# Side-chain swaps in a minibinder for PI3K-C2α

The binder covers the face of a β-sheet, with its neighboring loops and a nearby helix, on a domain of human phosphatidylinositol 4-phosphate 3-kinase C2 domain-containing subunit alpha. Aromatic side chains lie on the sheet, and lysines line one edge.

Target sequence: SNADEPILSFSPKTYSFRQDGRIKEVSVFTYHKKYNPDKHYIYVVRILREGQIEPSFVFRTFDEFQELHNKLSIIFPLWKLPGFPNRMVLGRTHIKDVAAKRKIELNSYLQSLMNASTDVAECDLVCTFFHPLLRDEKAEGIA

Starting binder, 81 residues: RRRRRRSAVERFEEEIERIMEEDLDESVKRFLRMILRIVRFLRSDNGGGDEDDEEDDEEFIKAFRELIKEAIKEYRERKRQ

The two are predicted to dock like this:
């Protein structure tokens, strides 16, 4: 059944900042190539939560950022979010250059999002986007 | 001959090991270990054969090296106070 369908397609359930703690700082810290299944880039998101001395990291693809933006646009239709980077890029040359530009643009997007009103910045959708996935826990050695 | 040349990740691992020999709080050492695991997770080792793999690895490792440098600097300043 679809009764408990997750708020983001790549997350197992919905989370709230009441449970996870508020984010003090977030950035798209870097990016790197991955080969499975095809060559693509993954973005490394650095998160510092309130009460933490050391940051943690989650790993998100451009498509996962795109889903976040699309769903925020549905939830907050009257509040204009910052422009989201263009998904379509002319030509396929210089995939690393596309990733480097996307890293900068996605970081700017996150800065604008987290500086938005509390209703937007602290909604469950945003919290769930930053909640660690299994891949993130394995990368950090928590799982 | 290539076996004698250390990869970007191996050089980073050796750098982290040297830093961890210093008198650092366990929380700082846990952070360094986490960073090393992330670098190993991200490194270009599984799809294989991109000619720029070492250069690309060095680029993302540089970001983590800078992060560690800042963290250690802040740690040392707190200890001085």
């Amino acid at each position: 059944s679809n009764a408990d369908e997750p708020i983001l397609s790549f997350s197992p359930k919905t989370y709230s900042f009441r449970q996870d703690g508020r984010i003090k700082e977030v950035s798209v810290f870097t990016y790197h190539k991955k080969y499975n299944p095809d060559k693509h880039y993954i973005y490394v998101v650095r998160i510092l939560r309130e009460g933490q001395i050391e940051p943690s990291f989650v790993f998100r693809t451009f498509d996962e950022f795109q889903e976040l933006h699309n769903k925020l646009s549905i939830i907050f239709p009257l509040w204009k979010l910052p422009g989201f980077p263009n998904r379509m890029v002319l030509g396929r040359t210089h995939i690393k250059d596309v990733a480097a530009k996307r890293k900068i643009e996605l970081n700017s997007y996150l800065q604008s999002l987290m500086n938005a009103s509390t209703d937007v910045a602290e909604c469950d959708l945003v919290c769930t986007f930053f909640h660690p996935l299994l891949r993130d826990e394995k990368a950090e050695g928590i799982a | 001959r290539r076996r004698r040349r250390r990869s970007a990740v191996e050089r980073f691992e050796e750098e982290i090991e040297r830093i961890m020999e210093e008198d650092l709080d366990e929380s700082v050492k846990r952070f360094l270990r986490m960073i090393l695991r992330i670098v190993r997770f991200l490194r270009s080792d599984n799809g294989g054969g991109d000619e720029d793999d070492e250069e690309d690895d060095e680029e993302f490792i540089k970001a983590f090296r800078e992060l560690i440098k800042e963290a250690i600097k802040e740690y040392r300043e707190r200890k001085r106070q």

All structures and outcomes here are computed, not measured, and reflect how a predictive model rates each interface. Each variant is built on the working design, the best so far, and compared with it. Swaps are always in the binder.

## 1. Positions 31, 53, 56 and 63

This variant changes phenylalanine 31 to valine, aspartate 53 to glycine, aspartate 56 to tryptophan and alanine 63 to threonine. On the target, the phenylalanine covers Glu54 and Pro55, both aspartates pair with Lys33, and the alanine meets Phe29.

Predicted binding is far weaker. The binder's Val31 misses the proline and both salt bridges vanish, although its Trp56 lies against the lysine. Lost charge pairing and packing may both contribute.

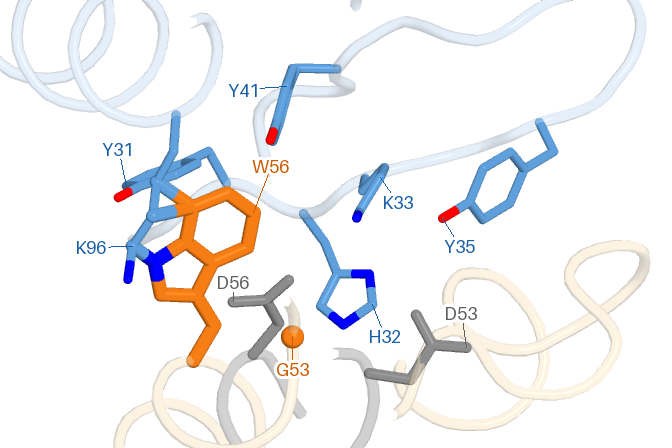
Aspartate 56 to tryptophan and aspartate 53 to glycine near the target's Lys33, Tyr35 and Lys96, with old side chains gray, new ones orange and target residues blue. Each close-up shows one of several predicted models, with close polar atoms joined by dashes; the text counts only contacts that most of the models share.

## 2. Position 63

The swap is alanine 63 to isoleucine, where the methyl group rests on the target's Phe29.

The modelled interface deteriorates sharply. Isoleucine keeps that contact, but the binder's Asp57 loses its hydrogen bond to the target's His32. A β-branched side chain probably fits poorly here and shifts the helix.

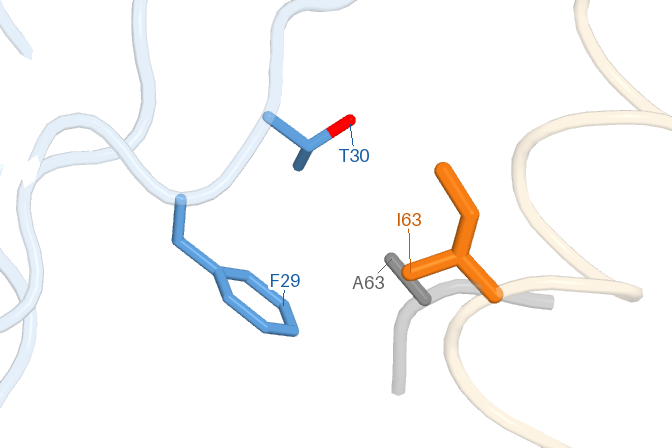
Alanine 63 to isoleucine beside the target's Phe29 and Thr30.

## 3. Positions 28, 41, 44 and 52

The swaps are valine 28 to alanine, phenylalanine 41 to leucine, serine 44 to threonine and aspartate 52 to tryptophan. Only the phenylalanine is well engaged, touching the target's Phe59 and Ala139 and hydrogen-bonding to Lys34 through its backbone.

Together they are expected to hurt badly. Leucine sits against the target's Lys138 and Ala139, losing Phe59 and the hydrogen bond. The missing ring is a plausible cause, though not an isolated one.

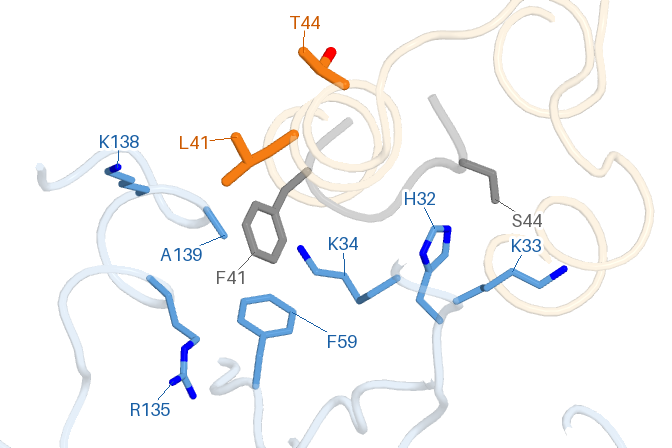
Phenylalanine 41 to leucine and serine 44 to threonine near the target's Lys34, Phe59 and Ala139.

## 4. Positions 44 and 64

Here the swaps are serine 44 to proline and phenylalanine 64 to glutamate. The serine grazes the target's His32 and Lys33, while the ring lies against Phe29 and Phe57.

The variant underperforms severely in silico, with no reliable placement on the target. Proline could distort the helix, and glutamate would bury a charge among aromatic rings.

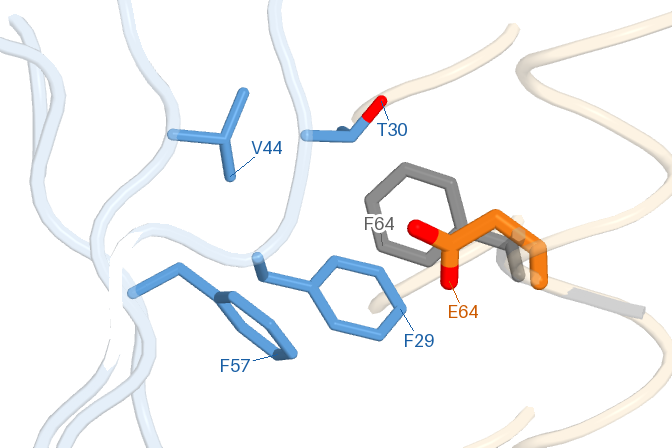
Phenylalanine 64 to glutamate, laid onto the earlier design's pose, near the target's Phe29 and Phe57.

## 5. Positions 37, 41, 57 and 60

This variant combines arginine 37 to valine, phenylalanine 41 to glutamate, aspartate 57 to glutamate and phenylalanine 60 to tyrosine. In order, the old residues touch the target's Glu140 and Gly141, its Phe59 and Ala139, and, for the last two, its His32.

The combination is computed to be highly unfavorable, and how it would dock is uncertain. One suspect is the charge introduced at binder position 41, facing a nonpolar surface.

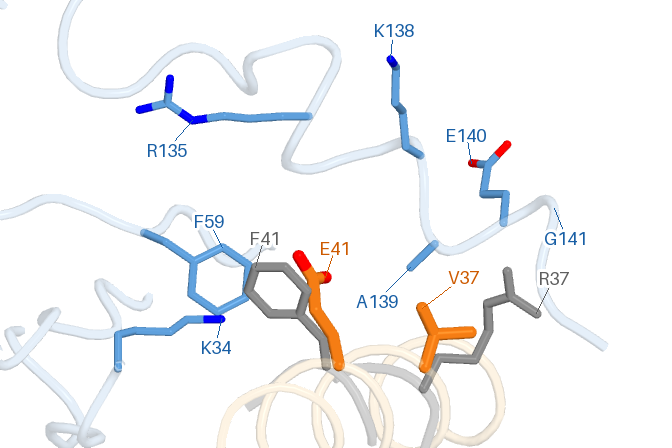
Phenylalanine 41 to glutamate and arginine 37 to valine near the target's Phe59, Ala139 and Glu140.

## 6. Position 64

The swap is phenylalanine 64 to tyrosine, adding a hydroxyl to the ring that touches the target's Phe29 and Phe57.

Predicted binding is much weaker. Tyrosine hydrogen-bonds to the target's His32 but leaves Phe57. In this setting, the hydroxyl seems to be accommodated at the expense of aromatic packing.

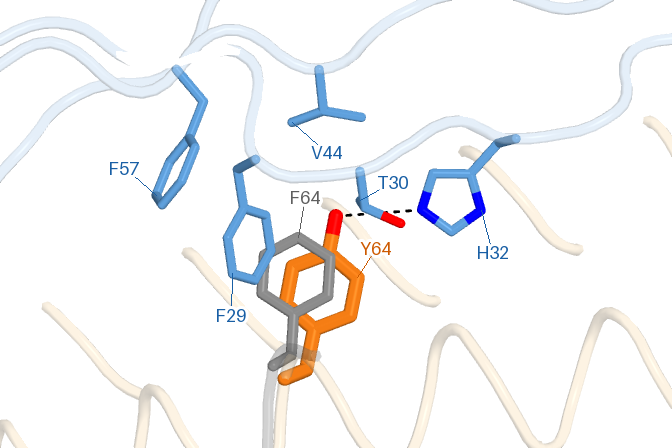
Phenylalanine 64 to tyrosine among the target's Phe29, His32 and Phe57.

## 7. Positions 25, 37, 41 and 67

The swaps are aspartate 25 to threonine, arginine 37 to asparagine, phenylalanine 41 to tryptophan and leucine 67 to phenylalanine. The aspartate has no steady partner. On the target, the arginine touches Glu140 and Gly141, the phenylalanine Phe59 and Ala139, and the leucine Phe29 and Phe57.

The modelled interface improves, and all four enter the working design. Asparagine hydrogen-bonds to the backbone of the target's Glu140, tryptophan extends to Lys34 and Arg135, and the new phenylalanine reaches Pro55. Broader rings probably cover the surface more fully, but no single swap can be credited.

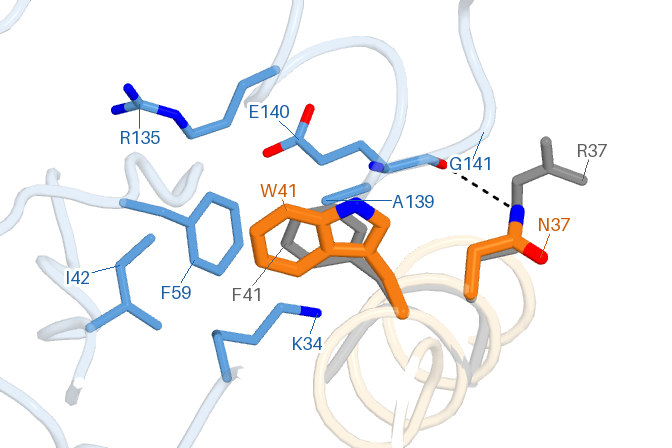
Phenylalanine 41 to tryptophan and arginine 37 to asparagine near the target's Lys34, Phe59, Arg135 and Glu140.

## 8. Position 50

The swap is aspartate 50 to glutamate. This loop residue hydrogen-bonds to the target's Tyr35 and forms a salt bridge with Lys39.

Predicted binding is essentially unchanged, so aspartate stays. Glutamate holds neither partner, suggesting that these polar contacts add little, perhaps because water competes for them.

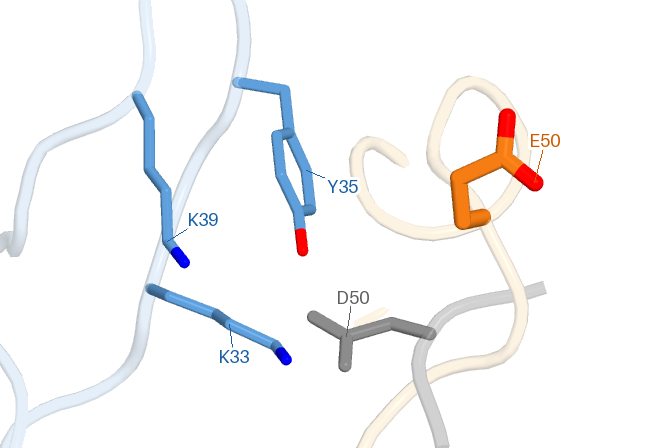
Aspartate 50 to glutamate near the target's Lys33, Tyr35 and Lys39.

## 9. Positions 42 and 60

This variant pairs leucine 42 to glutamine with phenylalanine 60 to threonine. Both old residues touch the target's His32, and the leucine also meets Val44 and Phe59.

The pair is expected to hurt greatly. Glutamine stays with the histidine but leaves the nonpolar partners, and threonine only skims the strand. Both swaps remove hydrophobic surface, a likely explanation.

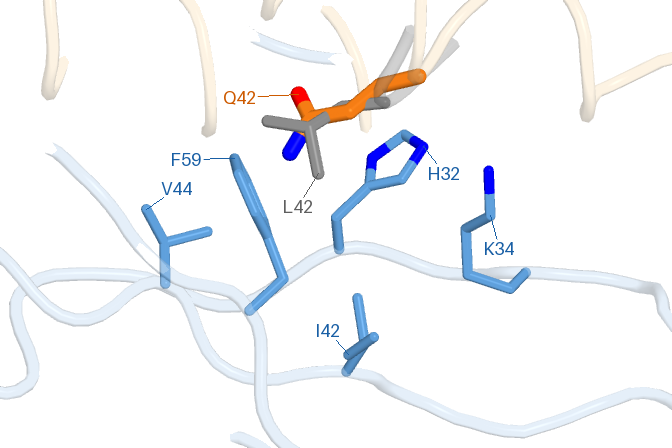
Leucine 42 to glutamine near the target's His32, Val44 and Phe59.

## 10. Positions 53 and 63

The swaps are aspartate 53 to isoleucine and alanine 63 to phenylalanine. The old residues engage the target's Lys33 and Phe29, respectively.

In silico, this variant underperforms. The ring touches the target's Phe29 and Thr30, but isoleucine cannot form the salt bridge. Either crowding or the lost charge could be responsible.

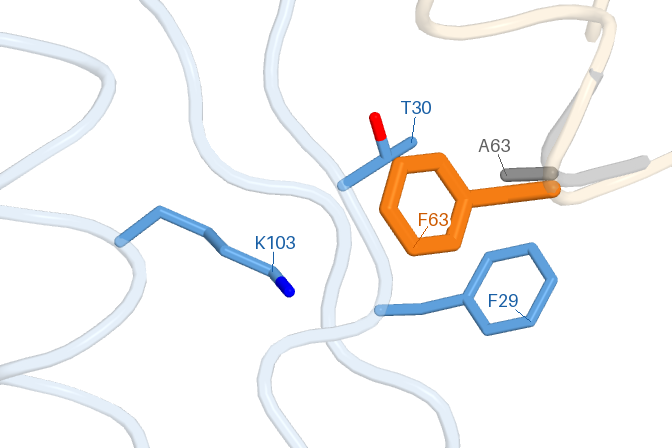
Alanine 63 to phenylalanine beside the target's Phe29, Thr30 and Lys103.

## 11. Positions 42 and 59

Here leucine 42 to lysine accompanies glutamate 59 to glutamine. The leucine sits among the target's His32, Val44 and Phe59, and the glutamate engages Tyr31 and Lys96.

Predicted binding is weaker. Lysine hydrogen-bonds to the target's His32 but leaves Val44 and Phe59, while glutamine trades the salt bridge for hydrogen bonds along the strand. The new bonds apparently do not repay those losses.

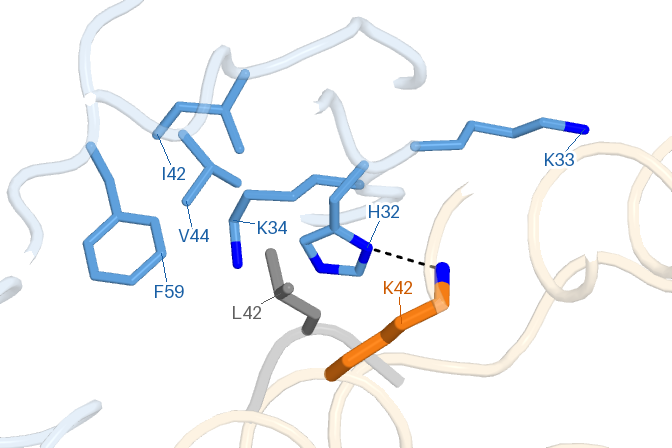
Leucine 42 to lysine near the target's His32, Val44 and Phe59.

## 12. Position 64

The swap is phenylalanine 64 to tyrosine, now alongside the changes from variant 7. The old ring still touches the target's Phe29 and Phe57.

It is computed to be strongly unfavorable. Tyrosine meets the target's Phe29 and Thr30 but again leaves Phe57, and the binder's Leu42 slips off the target's Val44. The hydroxyl may be disturbing the surrounding packing.

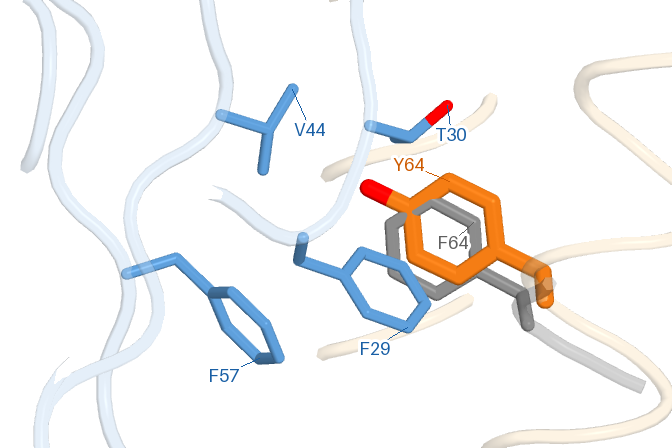
Phenylalanine 64 to tyrosine near the target's Phe29, Thr30, Val44 and Phe57.

## 13. Position 60

The swap is phenylalanine 60 to leucine, at a residue lying against the target's His32.

This variant outperforms the working design in silico and replaces it. Leucine keeps the histidine contact, and the backbone of the binder's Leu42 gains a hydrogen bond to the target's Lys34. A smaller but still hydrophobic side chain may let the helices settle better.

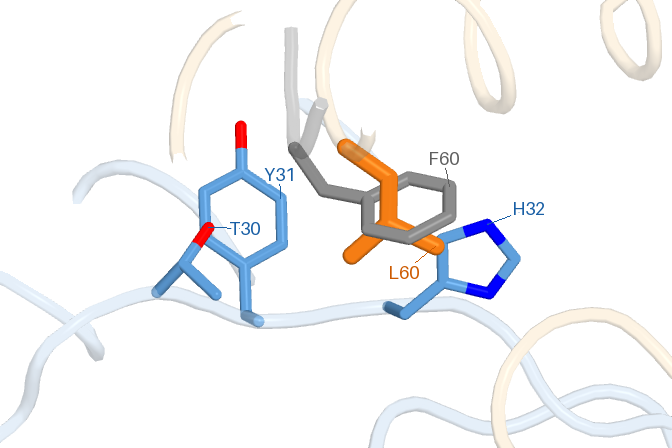
Phenylalanine 60 to leucine beside the target's Thr30, Tyr31 and His32.

## 14. Positions 28 and 74

The swaps are valine 28 to phenylalanine and glutamate 74 to lysine. The valine just brushes the target's Glu54, and the glutamate has no lasting contact.

Predicted binding is stronger, and both are carried forward. Phenylalanine lies against the target's Glu54, while the binder's Ser44 and Asn46 gain hydrogen bonds to the target's Lys34 and His32. The ring's reach may help, though the lysine, still without a partner, could act indirectly.

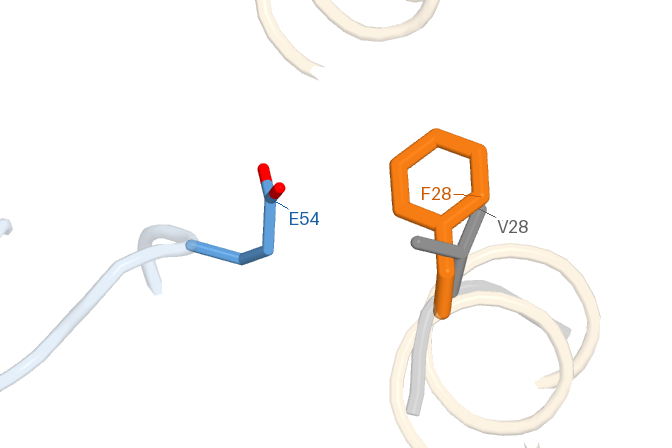
Valine 28 to phenylalanine beside the target's Glu54.

## 15. Positions 28, 35, 45 and 56

This variant changes phenylalanine 28 to leucine, isoleucine 35 to phenylalanine, aspartate 45 to arginine and aspartate 56 to alanine. In order, the old residues touch the target's Glu54, its Phe57, its Lys34 and Tyr35, and its Lys33 and Lys96.

The modelled interface deteriorates greatly. Leucine scarcely reaches the target's Glu54, arginine keeps only Tyr35, and alanine gives up the salt bridges. Making the binder more positive beside these lysines is probably part of the cost.

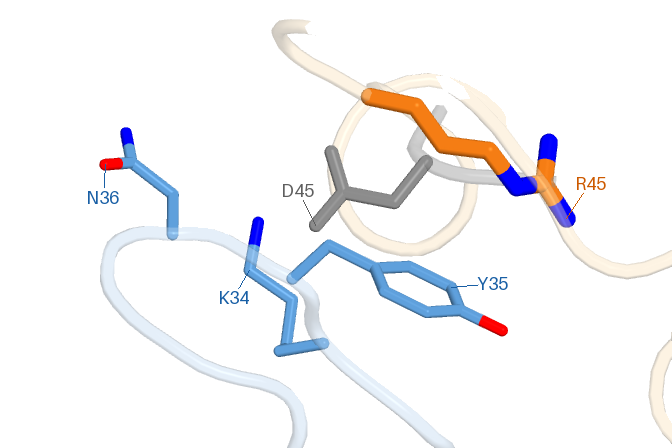
Aspartate 45 to arginine near the target's Lys34, Tyr35 and Asn36.

## 16. Positions 31 and 42

The swaps are phenylalanine 31 to methionine and leucine 42 to methionine. The ring covers the target's Glu54 and Pro55, and the leucine meets His32, Val44 and Phe59.

These are expected to hurt. The first methionine misses the target's Pro55, and the second exchanges Val44 for Ile42 and loses a backbone hydrogen bond to Lys34. Shape seems to matter as well as hydrophobicity.

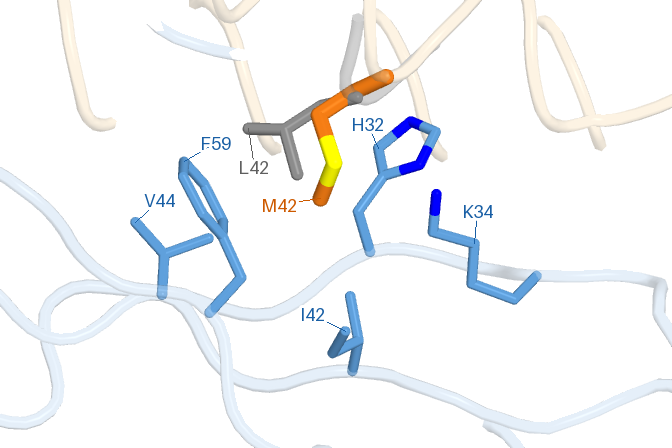
Leucine 42 to methionine among the target's His32, Ile42, Val44 and Phe59.

## 17. Positions 42, 50, 57 and 67

This variant combines leucine 42 to tyrosine, aspartate 50 to glutamate, aspartate 57 to arginine and phenylalanine 67 to asparagine. On the target, the leucine touches His32, Val44 and Phe59, and the phenylalanine spans Phe29, Arg46, Pro55 and Phe57. The first aspartate pairs with Lys33 and Lys39, and the second grazes His32.

Predicted binding is far weaker. Glutamate preserves the salt bridges, but tyrosine retains only the histidine, arginine has no partner and asparagine makes only glancing contact. Lost hydrophobic packing is the likeliest reason.

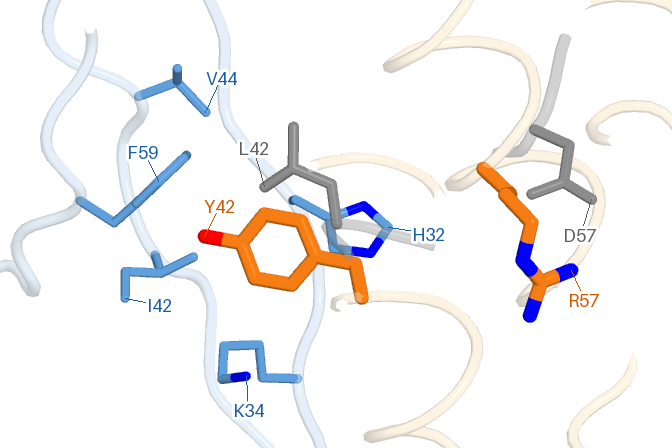
Leucine 42 to tyrosine and aspartate 57 to arginine near the target's His32, Val44 and Phe59.

## 18. Positions 52, 54, 64 and 80

The swaps are aspartate 52 to glutamate, glutamate 54 to isoleucine, phenylalanine 64 to tyrosine and arginine 80 to alanine. The aspartate brushes the target's Lys33 and His94, the ring touches Phe29 and Phe57, and the others have no steady partners.

The variant performs about equally in silico and is not kept. The new glutamate pairs with the target's Lys33 and Lys39, and this time tyrosine holds both Phe29 and Phe57. The binder's smaller Leu60 may leave room for the hydroxyl, or the other swaps may compensate.

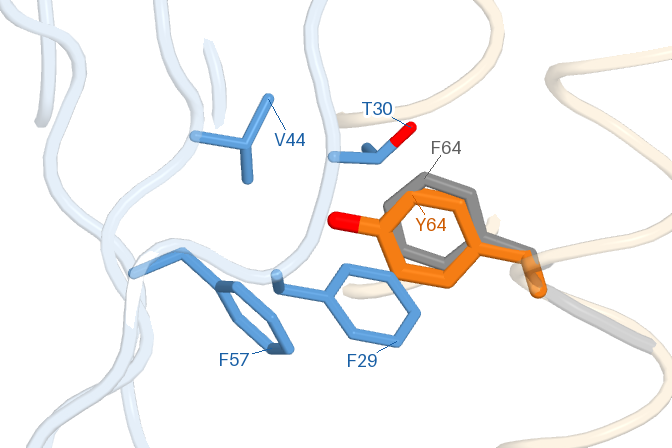
Phenylalanine 64 to tyrosine among the target's Phe29, Val44 and Phe57.

## 19. Positions 28, 43, 50 and 57

This variant changes phenylalanine 28 to tyrosine, arginine 43 to threonine, aspartate 50 to methionine and aspartate 57 to alanine. The ring touches the target's Glu54, the first aspartate engages Lys33, Tyr35 and Lys39, and the others skim His32.

The set is computed to be roughly neutral, so the working design stands. Tyrosine keeps the ring contact, while methionine finds no partner, again suggesting that binder position 50 contributes little.

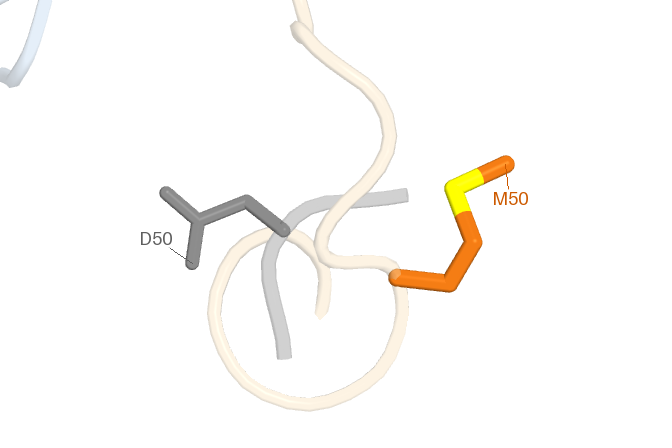
Aspartate 50 to methionine, with the old binder laid onto the new pose and no target residue near enough to draw.

## The resulting design

Variant 14 is the best overall, carrying the swaps from variants 7, 13 and 14. Its interface is confidently modelled, and predicted binding is far stronger than at the start.

Final sequence: RRRRRRSAVERFEEEIERIMEEDLTESFKRFLRMILNIVRWLRSDNGGGDEDDEEDDEELIKAFREFIKEAIKKYRERKRQ

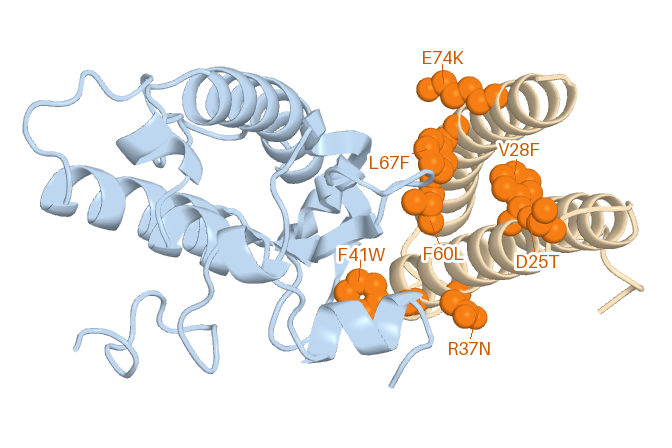
The final complex, with the target pale blue, the binder pale orange and side chains that differ from the start as orange spheres.

## What this target wants

The predictions favor close hydrophobic packing on the sheet. The binder's Met34, Ile35, Ile38, Phe64 and Phe67 surround the target's Phe57, while its Trp41 and Leu42 cover the target's Phe59. Rings at binder positions 28 and 31 lie over the target's loop around Glu54, and the binder's Asn37 bonds to the backbone of the target's Glu140. Tryptophan, asparagine and the rings at 28 and 67 arrive in combinations, so their individual worth is uncertain.

Fit matters too. Leucine is favored over phenylalanine at binder position 60, and alanine over isoleucine at 63. Every variant replacing the binder's Leu42 fares worse, though always with other swaps present. Phenylalanine is safer than tyrosine at 64.

Along the target's lysine-rich edge, the predictions lean toward keeping the binder's Asp45, Asp53, Asp56 and Glu59, while its Asp50 appears replaceable. They argue against polar or charged side chains in the hydrophobic center, and against trading close packing for an extra hydrogen bond.